Minibinder design review: a Naegleria cupin type-2 domain-containing protein

The target is a cupin type-2 domain-containing protein from Naegleria, possibly a single domain of the full protein.

Target sequence: MNDNNTNTPSESHHHHNNLHQQESPFTLGNLFHIVSDHLDQSRNENIELFQPLFKTNATLIERIISTGQFTPSDEWYDQERDEFVVLLQGESTLLMECKREDHIELKEVKLKKGDYINIPKHVRHRVKSTSVDPPCIWLAVHYS

Starting binder sequence: EKDLANLPFEVTVKLVGSDGDPANGIWRVDVEVFPPEGPDFRFRPLSNSEDVDLAEVRRQAQRLAAN

Structure prediction before any mutation:
Amino acid sequence: MNDNNTNTPSESHHHHNNLHQQESPFTLGNLFHIVSDHLDQSRNENIELFQPLFKTNATLIERIISTGQFTPSDEWYDQERDEFVVLLQGESTLLMECKREDHIELKEVKLKKGDYINIPKHVRHRVKSTSVDPPCIWLAVHYS
Amino acid sequence: EKDLANLPFEVTVKLVGSDGDPANGIWRVDVEVFPPEGPDFRFRPLSNSEDVDLAEVRRQAQRLAAN
Repeated sequence: MNDNNTNTPSESHHHHNNLHQQESPFTLGNLFHIVSDHLDQSRNENIELFQPLFKTNATLIERIISTGQFTPSDEWYDQERDEFVVLLQGESTLLMECKREDHIELKEVKLKKGDYINIPKHVRHRVKSTSVDPPCIWLAVHYS
Repeated sequence: EKDLANLPFEVTVKLVGSDGDPANGIWRVDVEVFPPEGPDFRFRPLSNSEDVDLAEVRRQAQRLAAN
């Protein structure tokens, strides 16, 4: 039984974090601004890149860069949160599991620039393909 | 994890559950990188938890953070 009786931490020695403190009440960026060396590395090493843009307990907004990656083997995503995702650049094909009354149907969804899809939680899906040139740029919003 | 201790910045490796076969002991890997300068970022190797090479993950993180 760990009865550490430190009920009221009286240490509120916050150092000045001025070097990391933003001066604006907002954040600003450009989803199409990608460091070219990161793109090269994504291609050469076959990795997807994720940049968190905004995160709370209920919401995650992130940019995703795909350079030809796909969901390997027979793996499926089955997520605890709803996901709204927009393809801002490139092309991709998703495979969606659609439950019907007496069978499971698989549906291909082809996305091109500007297309979006809202994937409700627990809807199984996988990425069948992502374009290499141009690479895919996604904006994903995971919400509850 | 131990292989990541020599980096000039903080890195964590998280296992992400895979929804593949019913005997589900295999996990996708997300690598979170917290550079001393610049934004935090995350990358996902194609390899899963059985195949991922932590020394290679370290090199990948270093290259991304350096650029």

All structures and binding effects described here come from computation, and none was measured.

The first variant, R42E, reverses a charge on the binder's third strand. R42 forms a backbone hydrogen bond with target F50, packs against that residue and makes a salt bridge to target E62. Predicted affinity falls, and the variant cannot be placed reliably on the target. A glutamate here would face another glutamate, so repulsion and the loss of the salt bridge are likely causes.

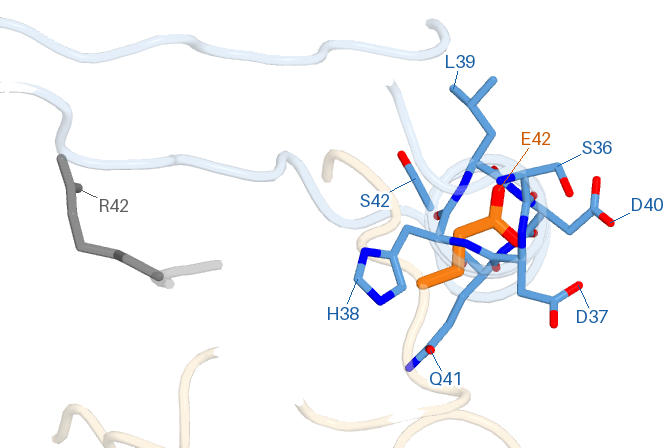
R42E laid onto the baseline pose, with target residues S36 to S42 drawn; in the close-ups, the old side chain is gray, the new one orange and the target's residues blue. Here and below, any dashes link polar atoms that lie close in one sampled model; some don't hold up in repeat predictions, and the text doesn't count them.

Q60K changes the binder's helix, where Q60 hydrogen-bonds to target E45, packs against it and shares a backbone-mediated hydrogen bond with target Q41. The mutation is predicted to diminish binding. No dependable model of the complex emerges. Lysine might seem a natural partner for E45, but the length and hydrogen-bonding geometry of the glutamine amide may matter more than opposite charge.

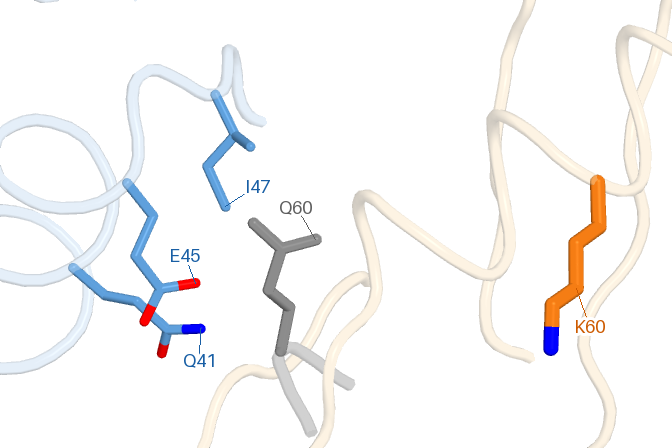
Q60K superimposed on the baseline pose, with target Q41, E45 and I47.

Back on the third strand, R44A shortens an arginine that pairs through its backbone with target E48, lies against target F50 and hydrogen-bonds to target Y77. Predicted affinity drops, and the binding mode becomes uncertain. Alanine can still make backbone hydrogen bonds, which suggests that the side chain's reach toward F50 and Y77 is what is missed.

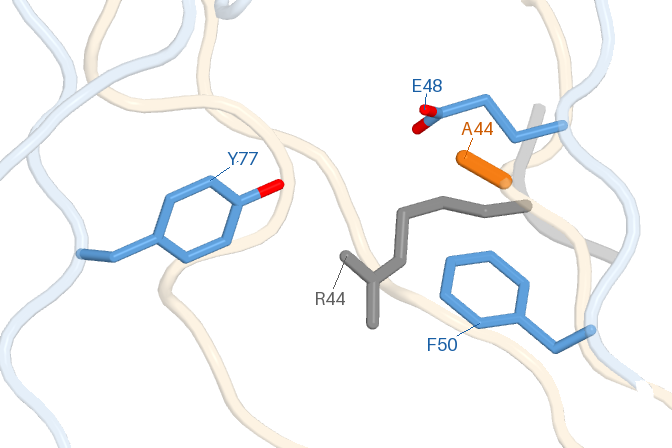
R44A laid onto the baseline pose, with target E48, F50 and Y77.

N67K alters the binder's last residue, which rests against target D37. Predicted affinity is about the same, and the starting design remains the baseline. The lysine only grazes target D37 and H38, while binder N48 picks up a hydrogen bond to target E75. A chain end is often mobile and exposed, which may be why a positive charge beside D37 brings no benefit.

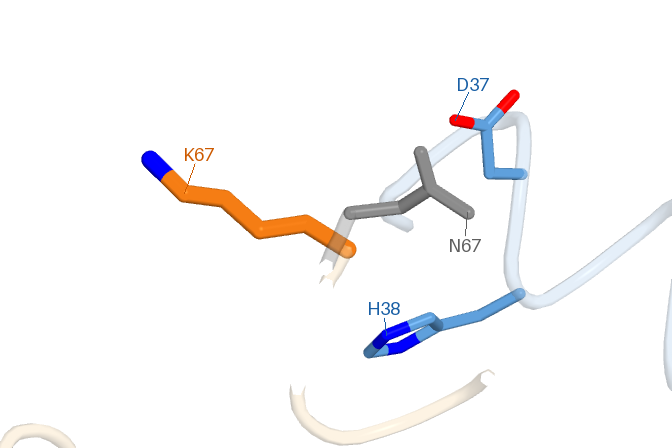
N67K with target D37 and H38.

In F43L, the mutated residue is a third-strand phenylalanine that packs against target I47. This variant is predicted to bind less well. It has no trustworthy pose, so the reason is tentative: leucine is hydrophobic too, but it may cover I47 less fully or give the strand less support than the aromatic ring does.

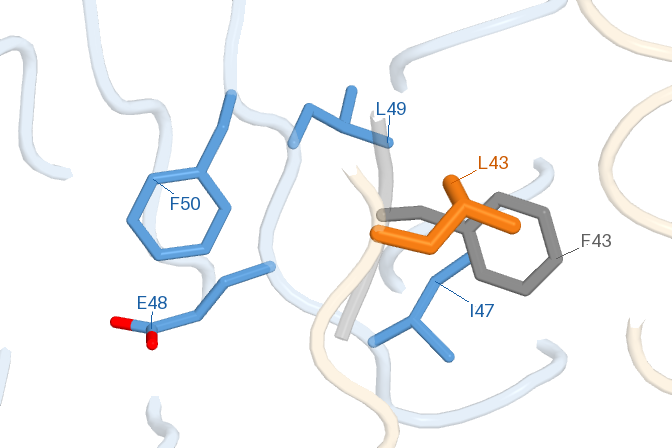
F43L with target I47, E48, L49 and F50.

Further along the same strand, L46Y replaces a leucine in contact with target N46 and P72. Predicted affinity rises sharply, and this variant becomes the baseline. The binder shifts on the target, and Y46 makes a backbone-to-backbone hydrogen bond with target N46, hydrogen-bonds to target E48 and packs against E48 and Q69. Binder R28 also comes to rest on target Y77, while binder Q60 stops packing on target E45 but keeps its hydrogen bond there. Tyrosine probably suits this polar patch because it offers both a broad ring and a hydroxyl, and the new pose extends the pairing between binder and target strands.

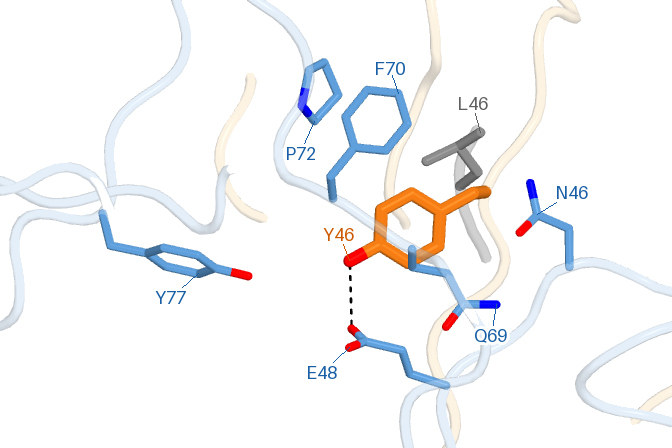
L46Y with target N46, E48, Q69, F70, P72 and Y77.

With Y46 in place, Q60R changes the helix glutamine that bonds to target E45 and, through a backbone group, to target Q41. The mutation is predicted to diminish binding severely, leaving no credible placement for the binder. Like lysine, arginine is longer than glutamine and positively charged, and it may not fit where the helix meets the target.

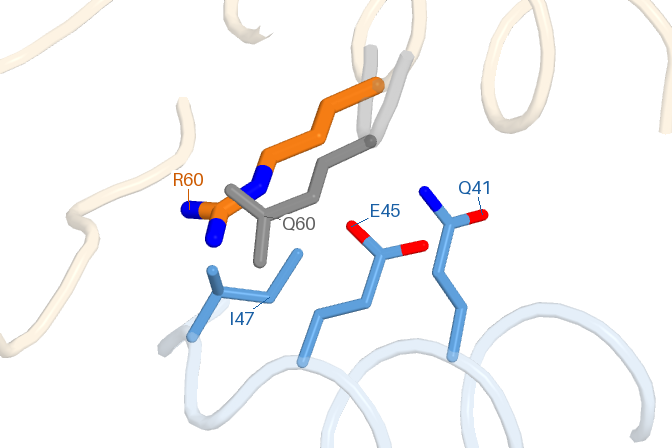
Q60R with target Q41, E45 and I47.

L64T lies one helical turn away. L64 packs against target H38, Q41 and L49, and has backbone-mediated hydrogen bonds with H38 and Q41. Predicted affinity falls steeply, and the complex is no longer modelled with confidence. Threonine is shorter, more polar and less favorable in a helix, so it probably cannot fill the space that leucine occupies.

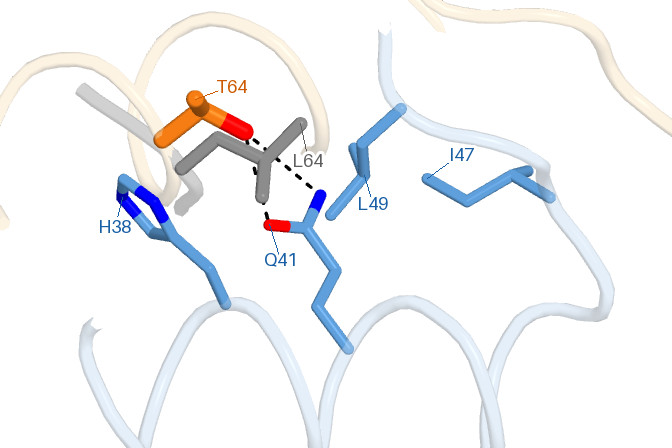
L64T with target H38, Q41, I47 and L49.

Q60A reduces the glutamine facing target Q41 and E45 to a methyl side chain. The result is a fall in predicted affinity. A60 keeps the backbone-mediated bond with Q41 but loses the hydrogen bond to E45, which suggests that the amide makes a useful contribution. Neither a small side chain nor the long cationic ones substitute for it.

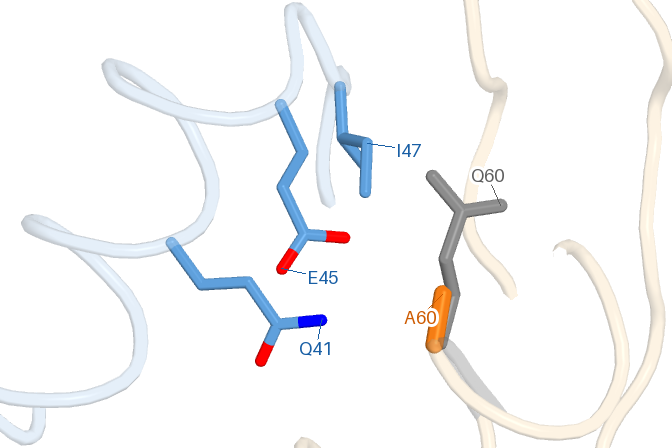
Q60A with target Q41, E45 and I47.

L64F puts an aromatic ring in place of the leucine that sits against target H38, Q41 and L49. Binding is predicted to be much weaker. Phenylalanine touches the same residues and keeps the same backbone hydrogen bonds, so the contacts alone do not explain the loss. The binder does move, perhaps because the ring is too bulky for the helix to sit as it did.

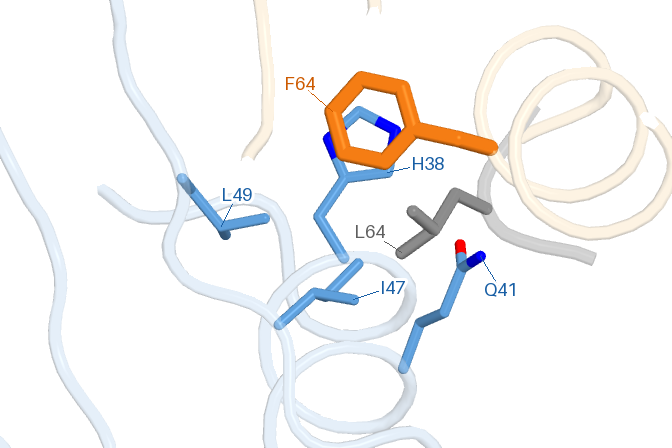
L64F with target H38, Q41, I47 and L49.

The next variant is Y46K. In the baseline, Y46 pairs with the backbone of target N46, hydrogen-bonds to target E48 and packs on E48 and Q69. Predicted affinity drops a long way. The pose changes, and the lysine merely brushes target N46 and F70, forming no salt bridge with E48. Binder R28 loses its packing on target Y77, and a new hydrogen bond from binder N48 to target E75 does not make up the difference. Taken with the original leucine, this suggests that neither a flexible charge nor an aliphatic side chain can supply tyrosine's combination of ring and hydroxyl.

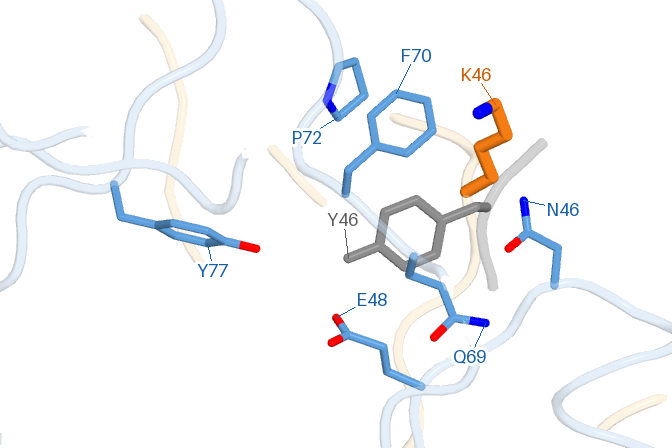
Y46K with target N46, E48, Q69, F70, P72 and Y77.

D40G removes a side chain from the binder loop just before the third strand, where the aspartate makes only glancing contact with target P52. Predicted affinity hardly moves, and the baseline stays. Glycine is just as marginal a neighbor of P52, consistent with the aspartate contributing little directly to the interface.

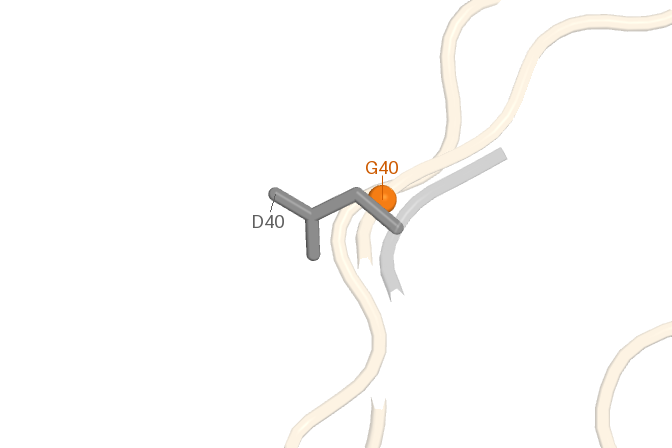
D40G, with no target residue near enough to be drawn.

R44F exchanges arginine for an aromatic residue. In the current baseline, R44 has a salt bridge to target E48 as well as its backbone pairing with that residue, its packing on target F50 and its hydrogen bond to target Y77. A large loss of binding is predicted, and no reliable pose is found. A phenyl ring could in principle pack on F50, but it cannot make the polar side-chain interactions. Together with R44A, this points to a need for arginine's charged, hydrogen-bonding tip as well as its bulk.

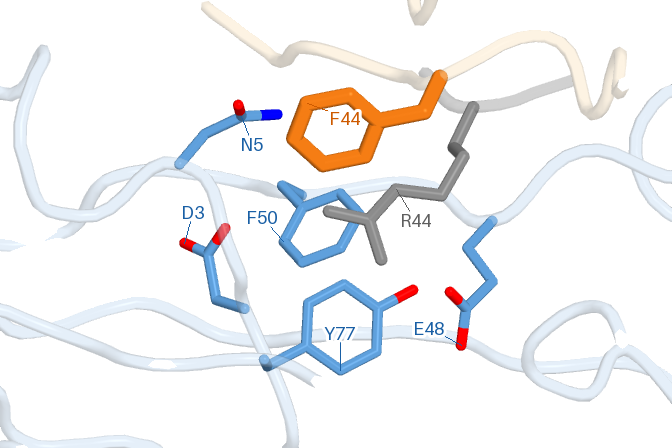
R44F with target D3, N5, E48, F50 and Y77.

L64H introduces a polar ring at the leucine that contacts target H38, Q41 and L49. Predicted affinity falls heavily, and the binder's position is left unresolved. With threonine, phenylalanine and histidine all faring poorly, this site appears to select for leucine's particular size and shape along with its hydrophobicity.

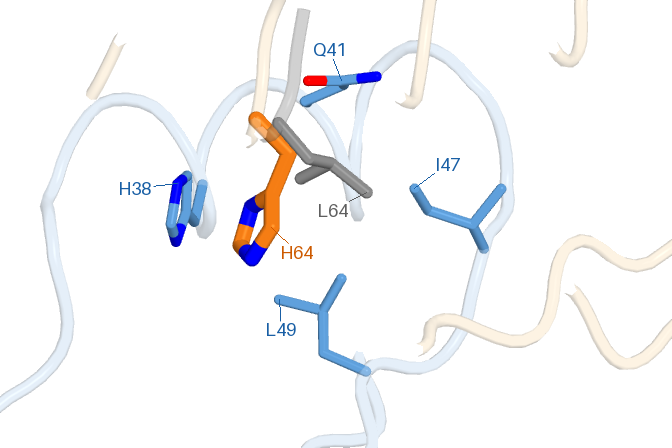
L64H superimposed on the baseline pose, with target H38, Q41, I47 and L49.

D40S places a serine at the binder loop position where aspartate skims target P52. The mutation is predicted to boost binding greatly, and the baseline becomes L46Y/D40S. Serine itself still has almost no contact with P52, but the binder settles into a different pose. On its first strand, D21 now packs on target P72, and D19 packs on target E75 despite their like charges. Binder R28 gives up its salt bridge to target E75 and its packing on target Y77, and binder L64 loses its backbone-mediated bond with target Q41. These exchanges do not readily account for the gain. Nor does removal of the negative charge, since glycine made no difference. Serine may favor a loop conformation that positions the neighboring strand better.

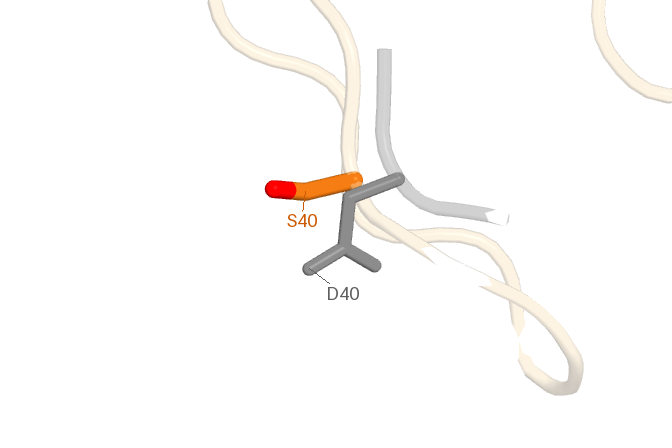
D40S, with no target residue within drawing range.

On this baseline, R42A truncates the arginine that pairs with and packs on target F50 and forms a salt bridge to target E62. Predicted affinity is far lower. Alanine retains the backbone hydrogen bond but neither side-chain interaction. The binder also shifts: its D19 and D21 lose their packing on target E75 and P72, while its R28 regains the salt bridge to E75 and its L64 the bond with target Q41. Because a neutral replacement is costly as well as an acidic one, the arginine probably acts as an anchor in its own right.

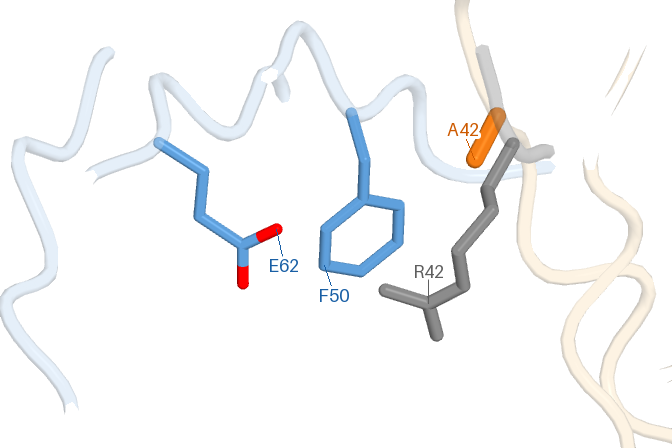
R42A with target F50 and E62.

F41M changes the adjacent strand residue, a phenylalanine that only lightly touches target F50 and P52. It is predicted to diminish binding substantially. Methionine makes similarly faint contact, with target H38 and F50, but the pose moves. Binder D19 and D21 again lose their packing on target E75 and P72. Binder I26 and R28 engage E75 instead, and binder Y46 adds a backbone-mediated bond with target N46. Direct contacts at position 41 explain little here, so the ring may serve to brace the binder's strand and the loop before it.

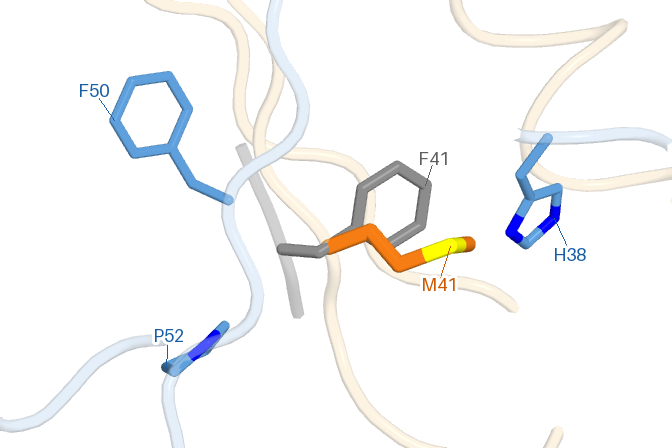
F41M with target H38, F50 and P52.

R63Q neutralizes a helix arginine that forms a salt bridge with target E45. Predicted affinity is essentially unchanged, and the mutation is not carried forward. Q63 packs against target Q41, while binder R59, one turn earlier, takes over the salt bridge to E45. That substitution by a neighbor probably explains the tolerance.

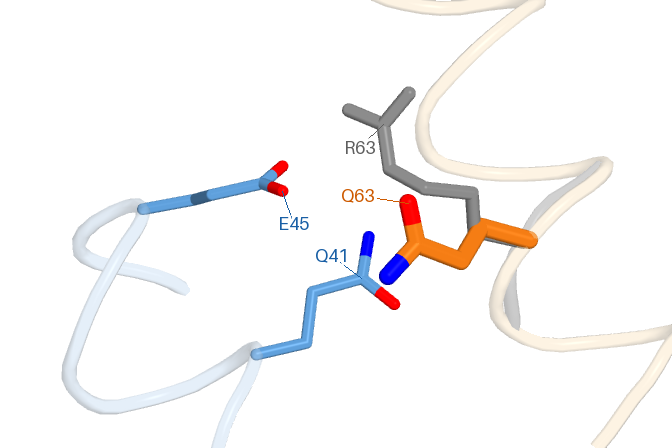
R63Q with target Q41 and E45.

The best design overall is L46Y/D40S. Its predicted affinity is far higher than that of the starting design, and its interface is modelled with confidence.

Final binder sequence: EKDLANLPFEVTVKLVGSDGDPANGIWRVDVEVFPPEGPSFRFRPYSNSEDVDLAEVRRQAQRLAAN

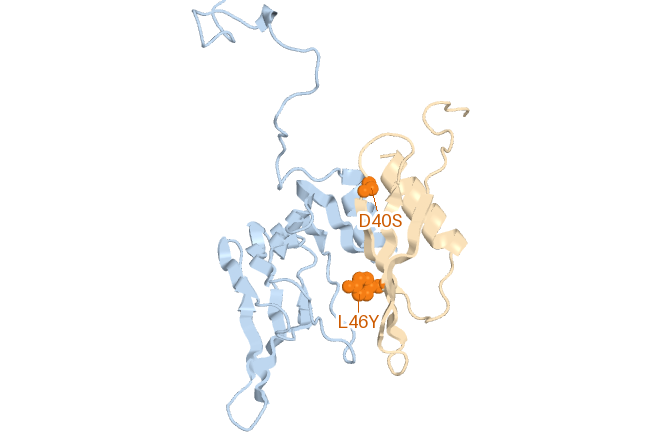
The whole final complex, with the target in pale blue, the binder in pale orange and the side chains that differ from the start as orange spheres.

The predictions favor a binder that pairs a strand with target N46, E48 and F50 and reinforces that pairing with specific side chains. Binder position 42 prefers arginine, to pack on target F50 and reach E62, and position 44 prefers arginine to engage target E48, F50 and Y77. Position 46 does best with tyrosine against target E48 and Q69. Phenylalanine is favored at 43, over target I47, and at 41, where its role may be structural. Serine is the best residue tried at loop position 40, apparently for an indirect reason. On the helix, the predictions favor glutamine at 60 to hydrogen-bond with target E45, and leucine at 64 to fit among target H38, Q41, I47 and L49. Binder D19, D21, I26 and R28 also meet the target's F70 to Y77 region, but their importance is untested.

The changes to avoid, by these predictions, are removing either strand arginine, replacing the strand's aromatic residues with flexible side chains, and altering the size or polarity of L64. Positive charge added near the target's acidic residues is no shortcut: it lowers predicted affinity at binder positions 46 and 60 and leaves it unchanged at 67. Positions 63 and 67 each tolerate the mutation tried, although the freedom at 63 may depend on keeping binder R59.